# A nanobody against a bacterial WYL domain-containing protein

The nanobody covered a patch of strands and loops on a bacterial WYL domain-containing protein, where small hydrophobic side chains sat among acidic and basic ones. All structures and binding effects here were computed, and none was tested experimentally.

Target sequence: MDRDIRRAIANKRLIELLYESKRRVAEPHDYGIQKGAAKLLVYQVGGESSSRIPGWKHLDVAKIERLVVLDQAFRGSRGAAHRHHKSWDVLFARVE

Starting nanobody: EVQLVESGGGVVQPGGSLRLSCVASRINFGSTLFAWYRQTPGNQRDWLATIYNDGYTTYADSVKGRFTVSRDNAKNTVYLQMNSLRPEDTALYYCRDFQYSYWGQGTLVTVSS

Co-folded model of the target and the binder:
Amino acid sequence: MDRDIRRAIANKRLIELLYESKRRVAEPHDYGIQKGAAKLLVYQVGGESSSRIPGWKHLDVAKIERLVVLDQAFRGSRGAAHRHHKSWDVLFARVE
Amino acid sequence: EVQLVESGGGVVQPGGSLRLSCVASRINFGSTLFAWYRQTPGNQRDWLATIYNDGYTTYADSVKGRFTVSRDNAKNTVYLQMNSLRPEDTALYYCRDFQYSYWGQGTLVTVSS
């Protein structure tokens, strides 16, 4: 999973995953450690969510059950303003 | 339920053009993205083009410069304009929504002299 997340961010590819029993299609933006846990910041563009779509989702990587890197490209970073979460303890990857 | 219906396929000569349509029903058309795929017998479906609800588009390298995806939200329709068609473009063409991941039945494009 780690390698796929890094590759998807580096190559600006959409990901499809299962999270909290919901299928999601998203742009992977930031991947790293926050408070001892691996987290993934995504912009969800498809699938299901308890909150609005499209929109930013902050995922616990431990809860991601199936992740597939899709062929579809996305535009890249949406700018620094979308980063309203706490700072990363370790940043493994960030989309440009 | 949700239904995607492709149309506009047919037989065309090499170098010709064709416009495919995908009409979506019972979906929130304006809030999802769509993609076009194609499939030849015995192979997986190949991604061709994606269009976001805001009009941003992406393309596979094999069709860049020849194919253009567009959408008309008032008609709940996604289009694929195919120009400079080649025999290798012969395939069954599908659209897919990314809200529910439905597929249409496909429309056949044959490029032959």

Numbering is sequential along each chain rather than by an antibody scheme. Target residues are labelled as such, and all others are the binder's.

Initially, CDR1 touched target V45, CDR2 met target E27, A73 and R75, and CDR3 lay against target R23, V25 and G47. Framework Y37 and W47 contacted target Q72. Each trial was compared with the reference, meaning the best design so far, and changes carried forward only where stated.

## 1. Positions 33, 50 and 58

With L to R at position 33, T to Q at position 50 and T to I at position 58, the binder was predicted to bind much more loosely. No reliable pose emerged. L33 had rested on target V45, T58 on target A73, and T50 had grazed target Q72. Arginine plausibly suited the hydrophobic valine poorly, though any of these changes could have been responsible.

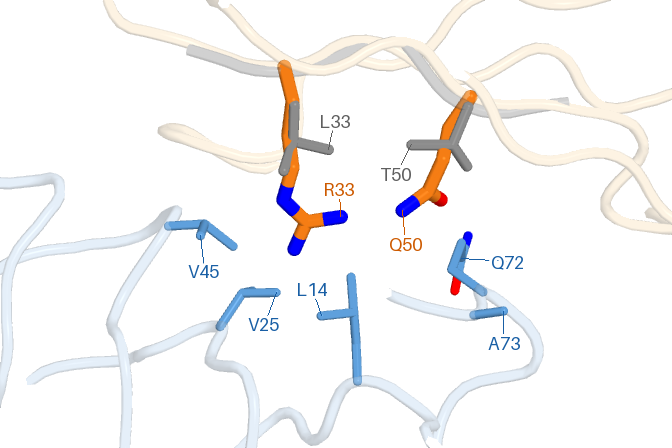
L33R and T50Q overlaid on the earlier pose near target V45 and Q72, with old side chains gray, new ones orange and target residues blue. Only one of the repeated predictions is pictured each time, with dashes for its possible hydrogen bonds; the discussion ignores those that don't recur across predictions.

## 2. Positions 33 and 54

For the binder carrying L to M at position 33 and D to E at position 54, predicted association was favored over the reference. M33 reached target L14 as well as V45, and E54 kept the salt bridge to target R75. Y52 gained packing against target E27 and V45, while Q99 lost its backbone hydrogen bond to target G47. The broader packing may have outweighed that loss. This became the reference.

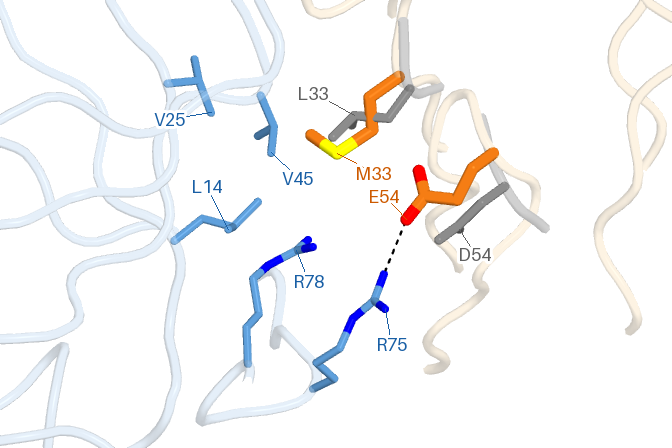
L33M and D54E with target L14, V45 and R75.

## 3. Positions 33, 56 and 98

Changing M to L at position 33, Y to M at position 56 and F to P at position 98 brought a large predicted loss in complex formation. The binder could not be placed reliably. Y56 had lain against target R75, while F98 had contacted target V25 and Q72 and paired with the backbone of target G47. Proline lacks an amide hydrogen and may have disrupted that pairing.

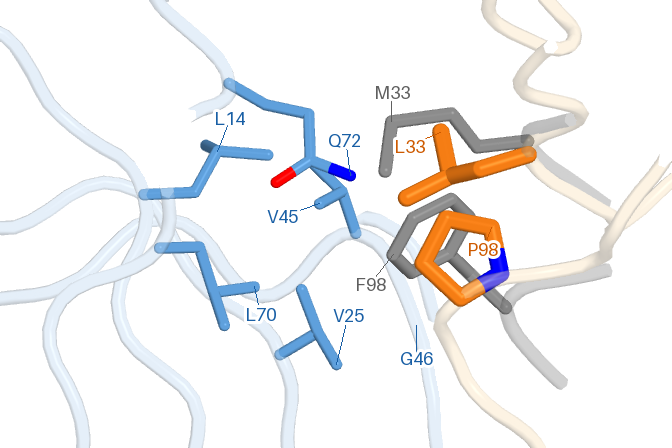
F98P and M33L overlaid on the earlier pose near target V25, V45 and Q72.

## 4. Positions 56, 58 and 96

Under Y to L at position 56, T to A at position 58 and R to K at position 96, interaction was expected to be strongly disfavored, and the pose was uncertain. The changes removed the ring against target R75 and the hydroxyl bonded to the backbone of target A73. Lysine kept the charge of R96, but perhaps not its salt-bridge geometry with target E16.

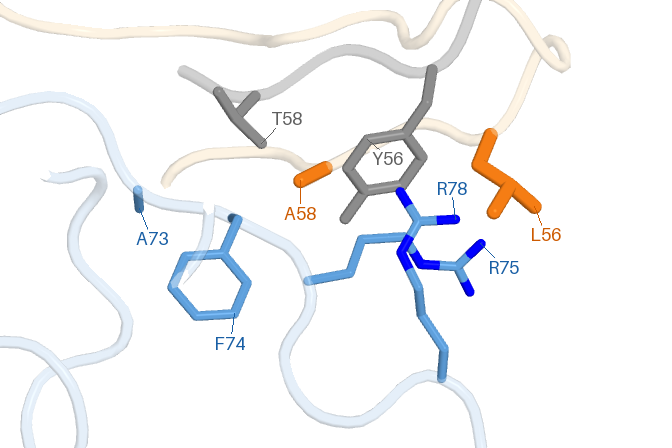
T58A and Y56L with target A73, F74 and R75.

## 5. Positions 50 and 52

The variant with T to G at position 50 and Y to M at position 52 was predicted to bind far worse. No dependable complex formed in the model. T50 had only brushed target Q72, whereas Y52 had hydrogen-bonded to target E27 and leaned on target V45. Methionine offered neither ring nor donor, and glycine may have loosened CDR2.

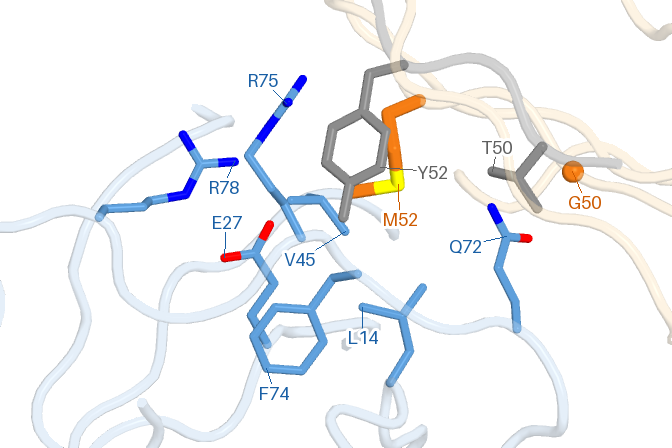
Y52M and T50G with target E27, V45 and Q72.

## 6. Positions 52 and 98

Once Y to F at position 52 and F to L at position 98 were made, modelled binding became much looser, with no clear pose. Phenylalanine kept the ring but lacked a hydroxyl to offer target E27. Leucine presented less surface to target V25 and Q72. The two effects could not be separated.

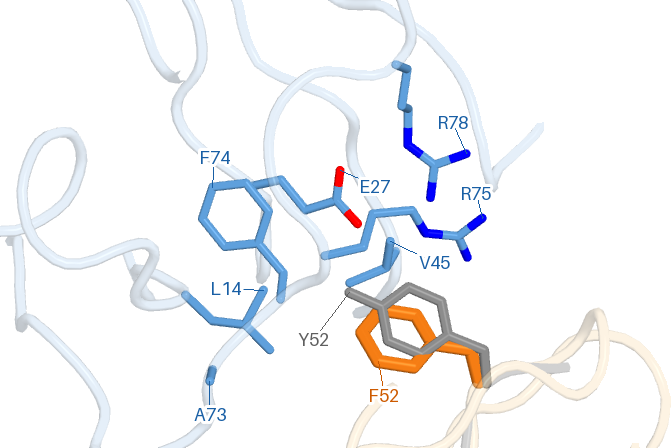
Y52F overlaid on the earlier pose near target E27 and V45.

## 7. Positions 50 and 52

With T to N at position 50 and Y to N at position 52, predicted association was strongly disfavored relative to the reference. The pose was unresolved. Asparagine can donate hydrogen bonds, but at 52 it was probably too short to replace tyrosine against target E27 and V45. The effect of N50 near target Q72 was unclear.

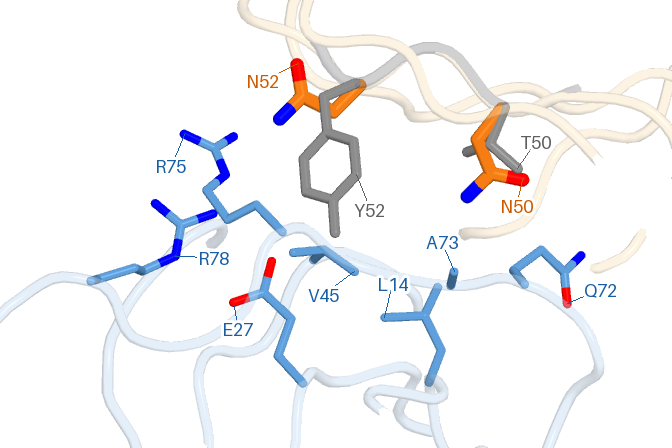
Y52N and T50N overlaid on the earlier pose near target E27, V45 and Q72.

## 8. Positions 54 and 98

Changing E to D at position 54 and F to L at position 98 meant a large computed loss, again without a trustworthy pose. Aspartate had already paired with target R75 in the starting design. Suspicion therefore fell on losing the ring against target V25 and Q72, at least in this background of M33 and Y52.

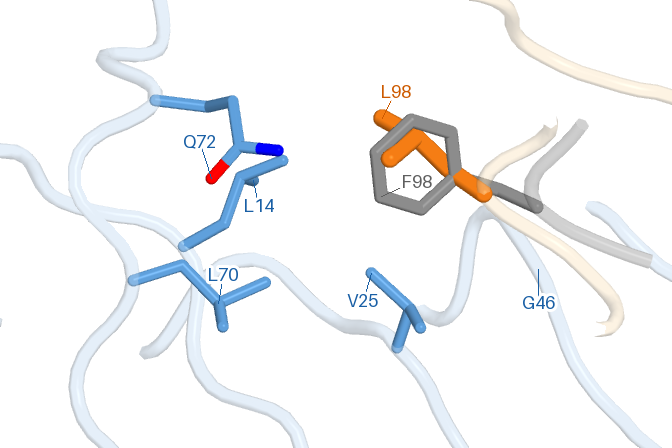
F98L with target V25 and Q72.

## 9. Positions 52 and 54

Under Y to W at position 52 and E to D at position 54, interaction was predicted to be favored. W52 kept the hydrogen bond to target E27 and packed against target F74 instead of E27 and V45. Since D54 simply preserved the salt bridge to target R75, tryptophan's larger ring and its NH donor seemed the likelier cause. This became the reference.

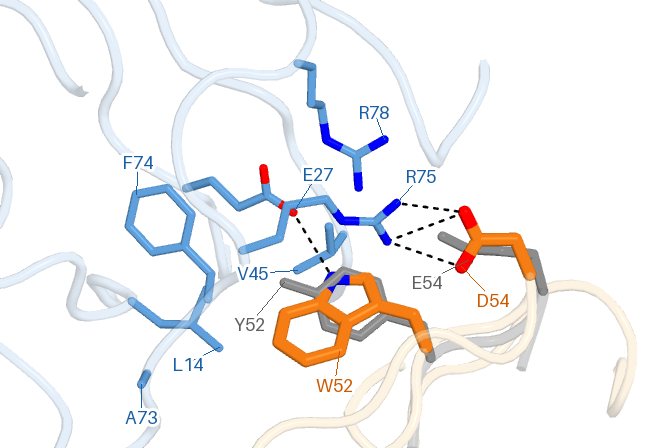
Y52W and E54D with target E27, F74 and R75.

## 10. Positions 52 and 99

The variant with W to Y at position 52 and Q to R at position 99 probably bound worse, according to the prediction. Y52 still bonded to target E27 but traded target F74 for packing on target E27 and R75. R99 kept the backbone bond to target R23 and added a bond to the backbone of target G47. However, R96 now sat near target R23, so charge repulsion may have compounded the lost aromatic contact.

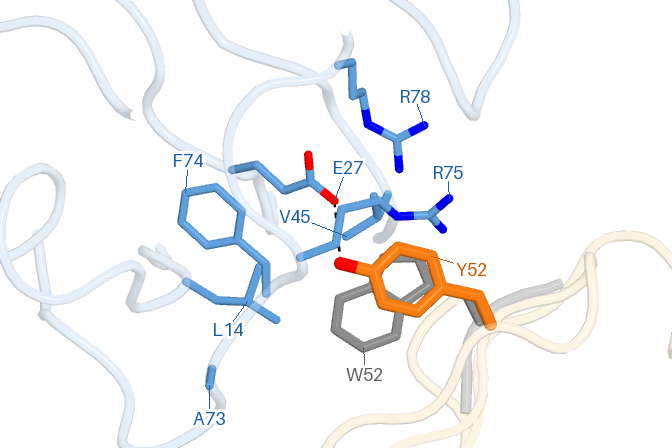
W52Y with target E27, F74 and R75.

## 11. Positions 52 and 96

With W to L at position 52 and R to S at position 96, the binder was expected to bind much more loosely. It had no convincing placement. R96 had only skimmed target E16 and Q72 in this reference. Leucine, unable to hydrogen-bond to target E27 and smaller against target F74, was the more obvious suspect.

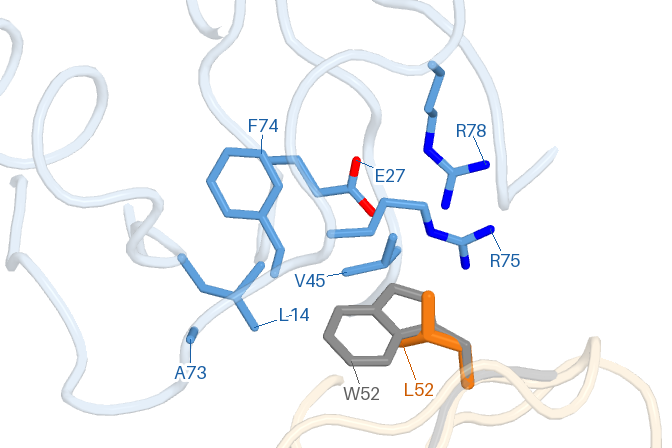
W52L overlaid on the earlier pose near target E27 and F74.

## 12. Positions 52 and 56

For W to L at position 52 with Y to E at position 56, computed association was heavily disfavored, and no pose was reliable. The rings against target F74 and R75 were both gone, along with the donor for target E27. Glutamate might have attracted target R75, but evidently did not rescue the combination.

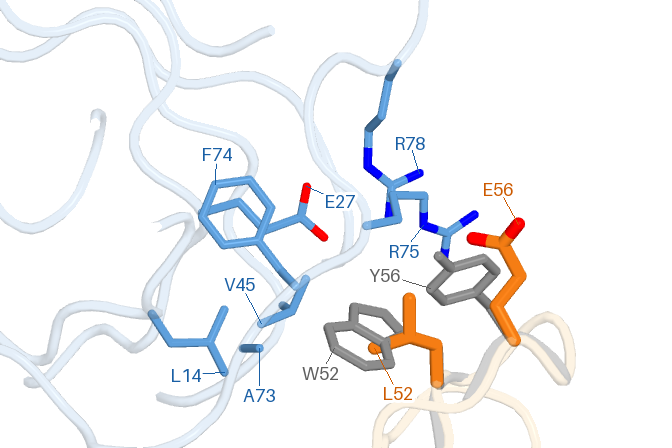
W52L and Y56E overlaid on the earlier pose near target E27, F74 and R75.

## 13. Positions 30 and 33

Changing G to S at position 30 and M to L at position 33 made about no difference to predicted complex formation. Neither residue at 30 contacted the target consistently. L33 kept target V45 but let go of target L14, which F98 picked up, perhaps in compensation. The reference stayed.

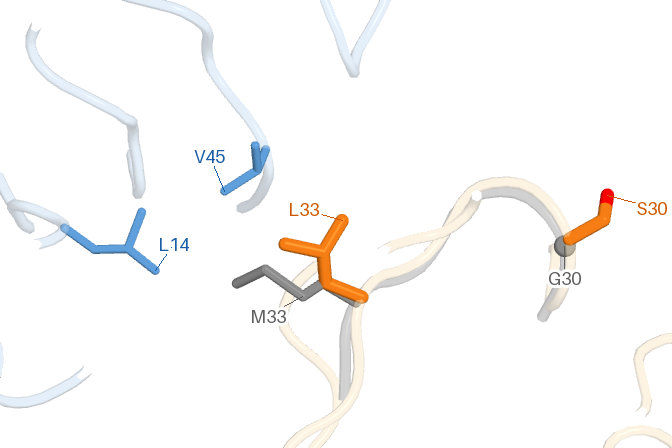
M33L and G30S with target L14 and V45.

## 14. Positions 31, 33 and 52

Under S to N at position 31, M to L at position 33 and W to Y at position 52, modelled interaction was strongly disfavored. N31 brushed target I53 as well as target P54, and L33 lost target L14. Y52 rested on target V45 without bonding to target E27. T58 lost target F74, S101 lost its hydrogen bond to target R23, and R96 sat near that same arginine. Since L33 had just been tolerated, the other changes looked more suspect.

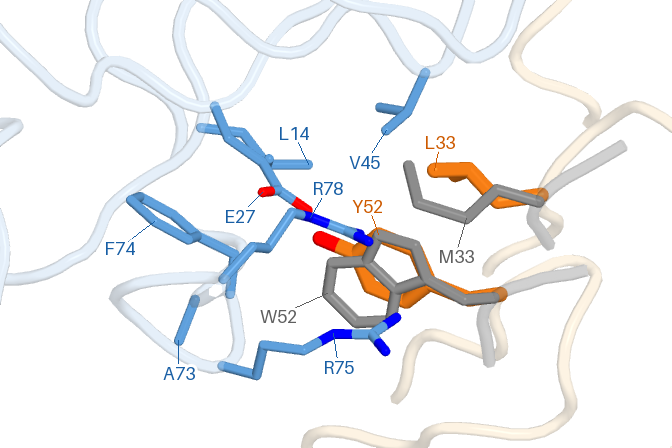
W52Y and M33L with target E27, V45 and F74.

## 15. Positions 30, 33 and 98

The variant with G to S at position 30, M to L at position 33 and F to L at position 98 was predicted to bind better. S30 made no steady contact, and L33 touched only target V45. L98 gave up packing on target V25 and Q72 but kept its backbone bond to target G47. T50 gained a hydrogen bond to target Q72, and Q99 gained one to the backbone of target G47.

Only L98 distinguished this from trial 13, so it earned the credit. The smaller side chain may have let its neighbors settle closer. Its appearance in the failures of trials 6 and 8, both with M33 and without W52, suggested that the benefit depended on context. This became the reference.

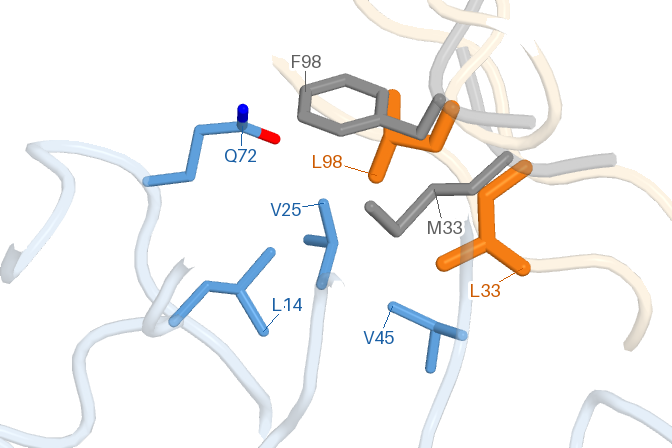
F98L and M33L with target V25, V45 and Q72.

## 16. Positions 33 and 96

With L to V at position 33 and R to F at position 96, predicted binding was much looser. V33 hardly reached target V45, probably being too short. F96 made no lasting contact where arginine had grazed target Q72, and the bond from T50 to target Q72 disappeared.

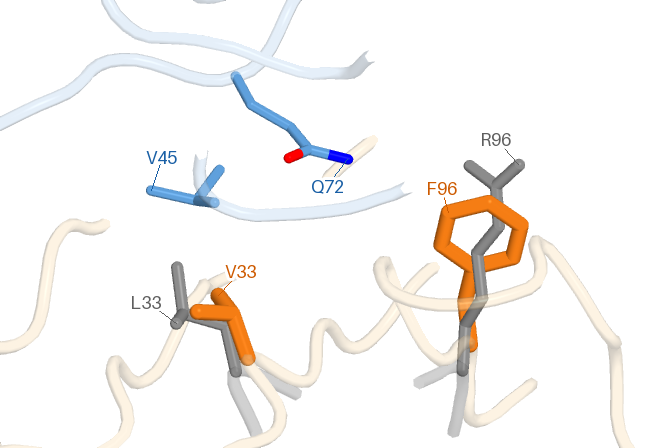
L33V and R96F with target V45 and Q72.

## 17. Positions 54 and 98

For D to G at position 54 with L to Y at position 98, association was predicted to fall far below the reference. The model settled on no firm pose. Glycine could not form the salt bridge to target R75, and tyrosine may have crowded the backbone pairing with target G47.

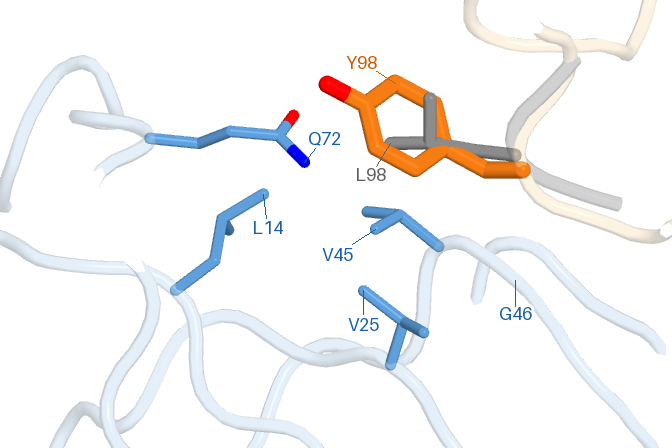
L98Y overlaid on the earlier pose near target V25, G46 and Q72.

## 18. Positions 56, 96 and 98

Changing Y to S at position 56, R to K at position 96 and L to P at position 98 brought a large predicted loss and an undefined pose. Serine offered little surface to target R75, and proline again threatened the backbone bond to target G47. Lysine replaced only a marginal contact with target Q72.

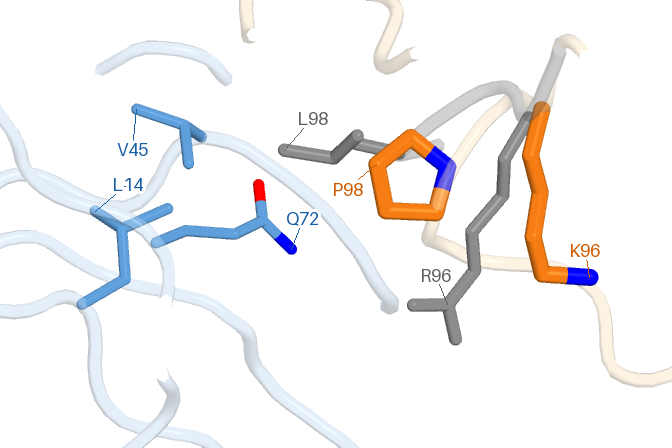
L98P and R96K overlaid on the earlier pose near target V45 and Q72.

## 19. Positions 56 and 98

Under Y to W at position 56 and L to R at position 98, interaction was expected to be strongly disfavored, with no credible pose. Tryptophan may have been too bulky against target R75. Arginine may have disturbed the pairing with target G47 by bringing charge near hydrophobic target V25 and positive target R23.

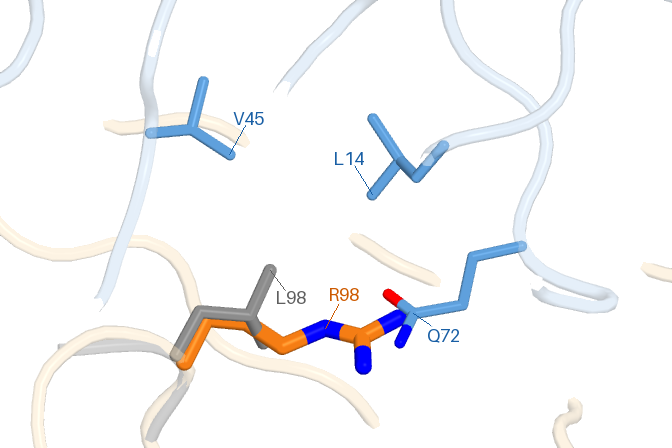
L98R overlaid on the earlier pose near target L14, V45 and Q72.

## What the predictions favored

The best design came from trial 15. It had a confidently modelled interface and was predicted to bind far better than the start, differing by G to S at position 30, Y to W at position 52 and F to L at position 98.

Final nanobody: EVQLVESGGGVVQPGGSLRLSCVASRINFSSTLFAWYRQTPGNQRDWLATIWNDGYTTYADSVKGRFTVSRDNAKNTVYLQMNSLRPEDTALYYCRDLQYSYWGQGTLVTVSS

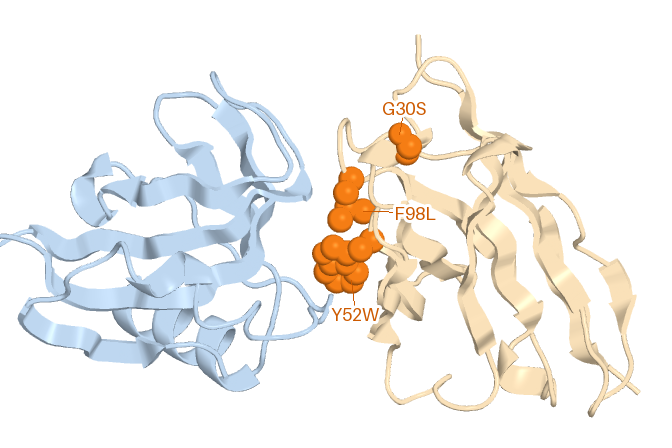
The whole final complex, with the target pale blue, the binder pale orange and side chains differing from the start as orange spheres.

The predictions favored an aromatic hydrogen-bond donor at 52, preferably tryptophan, serving target E27 and F74. Target R75 was best met by an acid at 54 and tyrosine at 56, and target V45 by leucine or methionine at 33. T50 and Y37 bonded to target Q72, W47 covered target D71 to A73, and T58 engaged target A73 and F74. In CDR3, L98 and Q99 paired with the backbone of target G47, while Q99 and S101 bonded to target R23. Leucine at 98 was favored only alongside S30, L33 and W52.

The predictions argued against short or charged residues at 33, losing the ring or donor at 52, removing the acid at 54, and proline, tyrosine or arginine at 98. Every variant that replaced T50, Y56, T58 or R96 also fared badly. All of these changes came with others, so they were warnings about combinations rather than verdicts on single residues.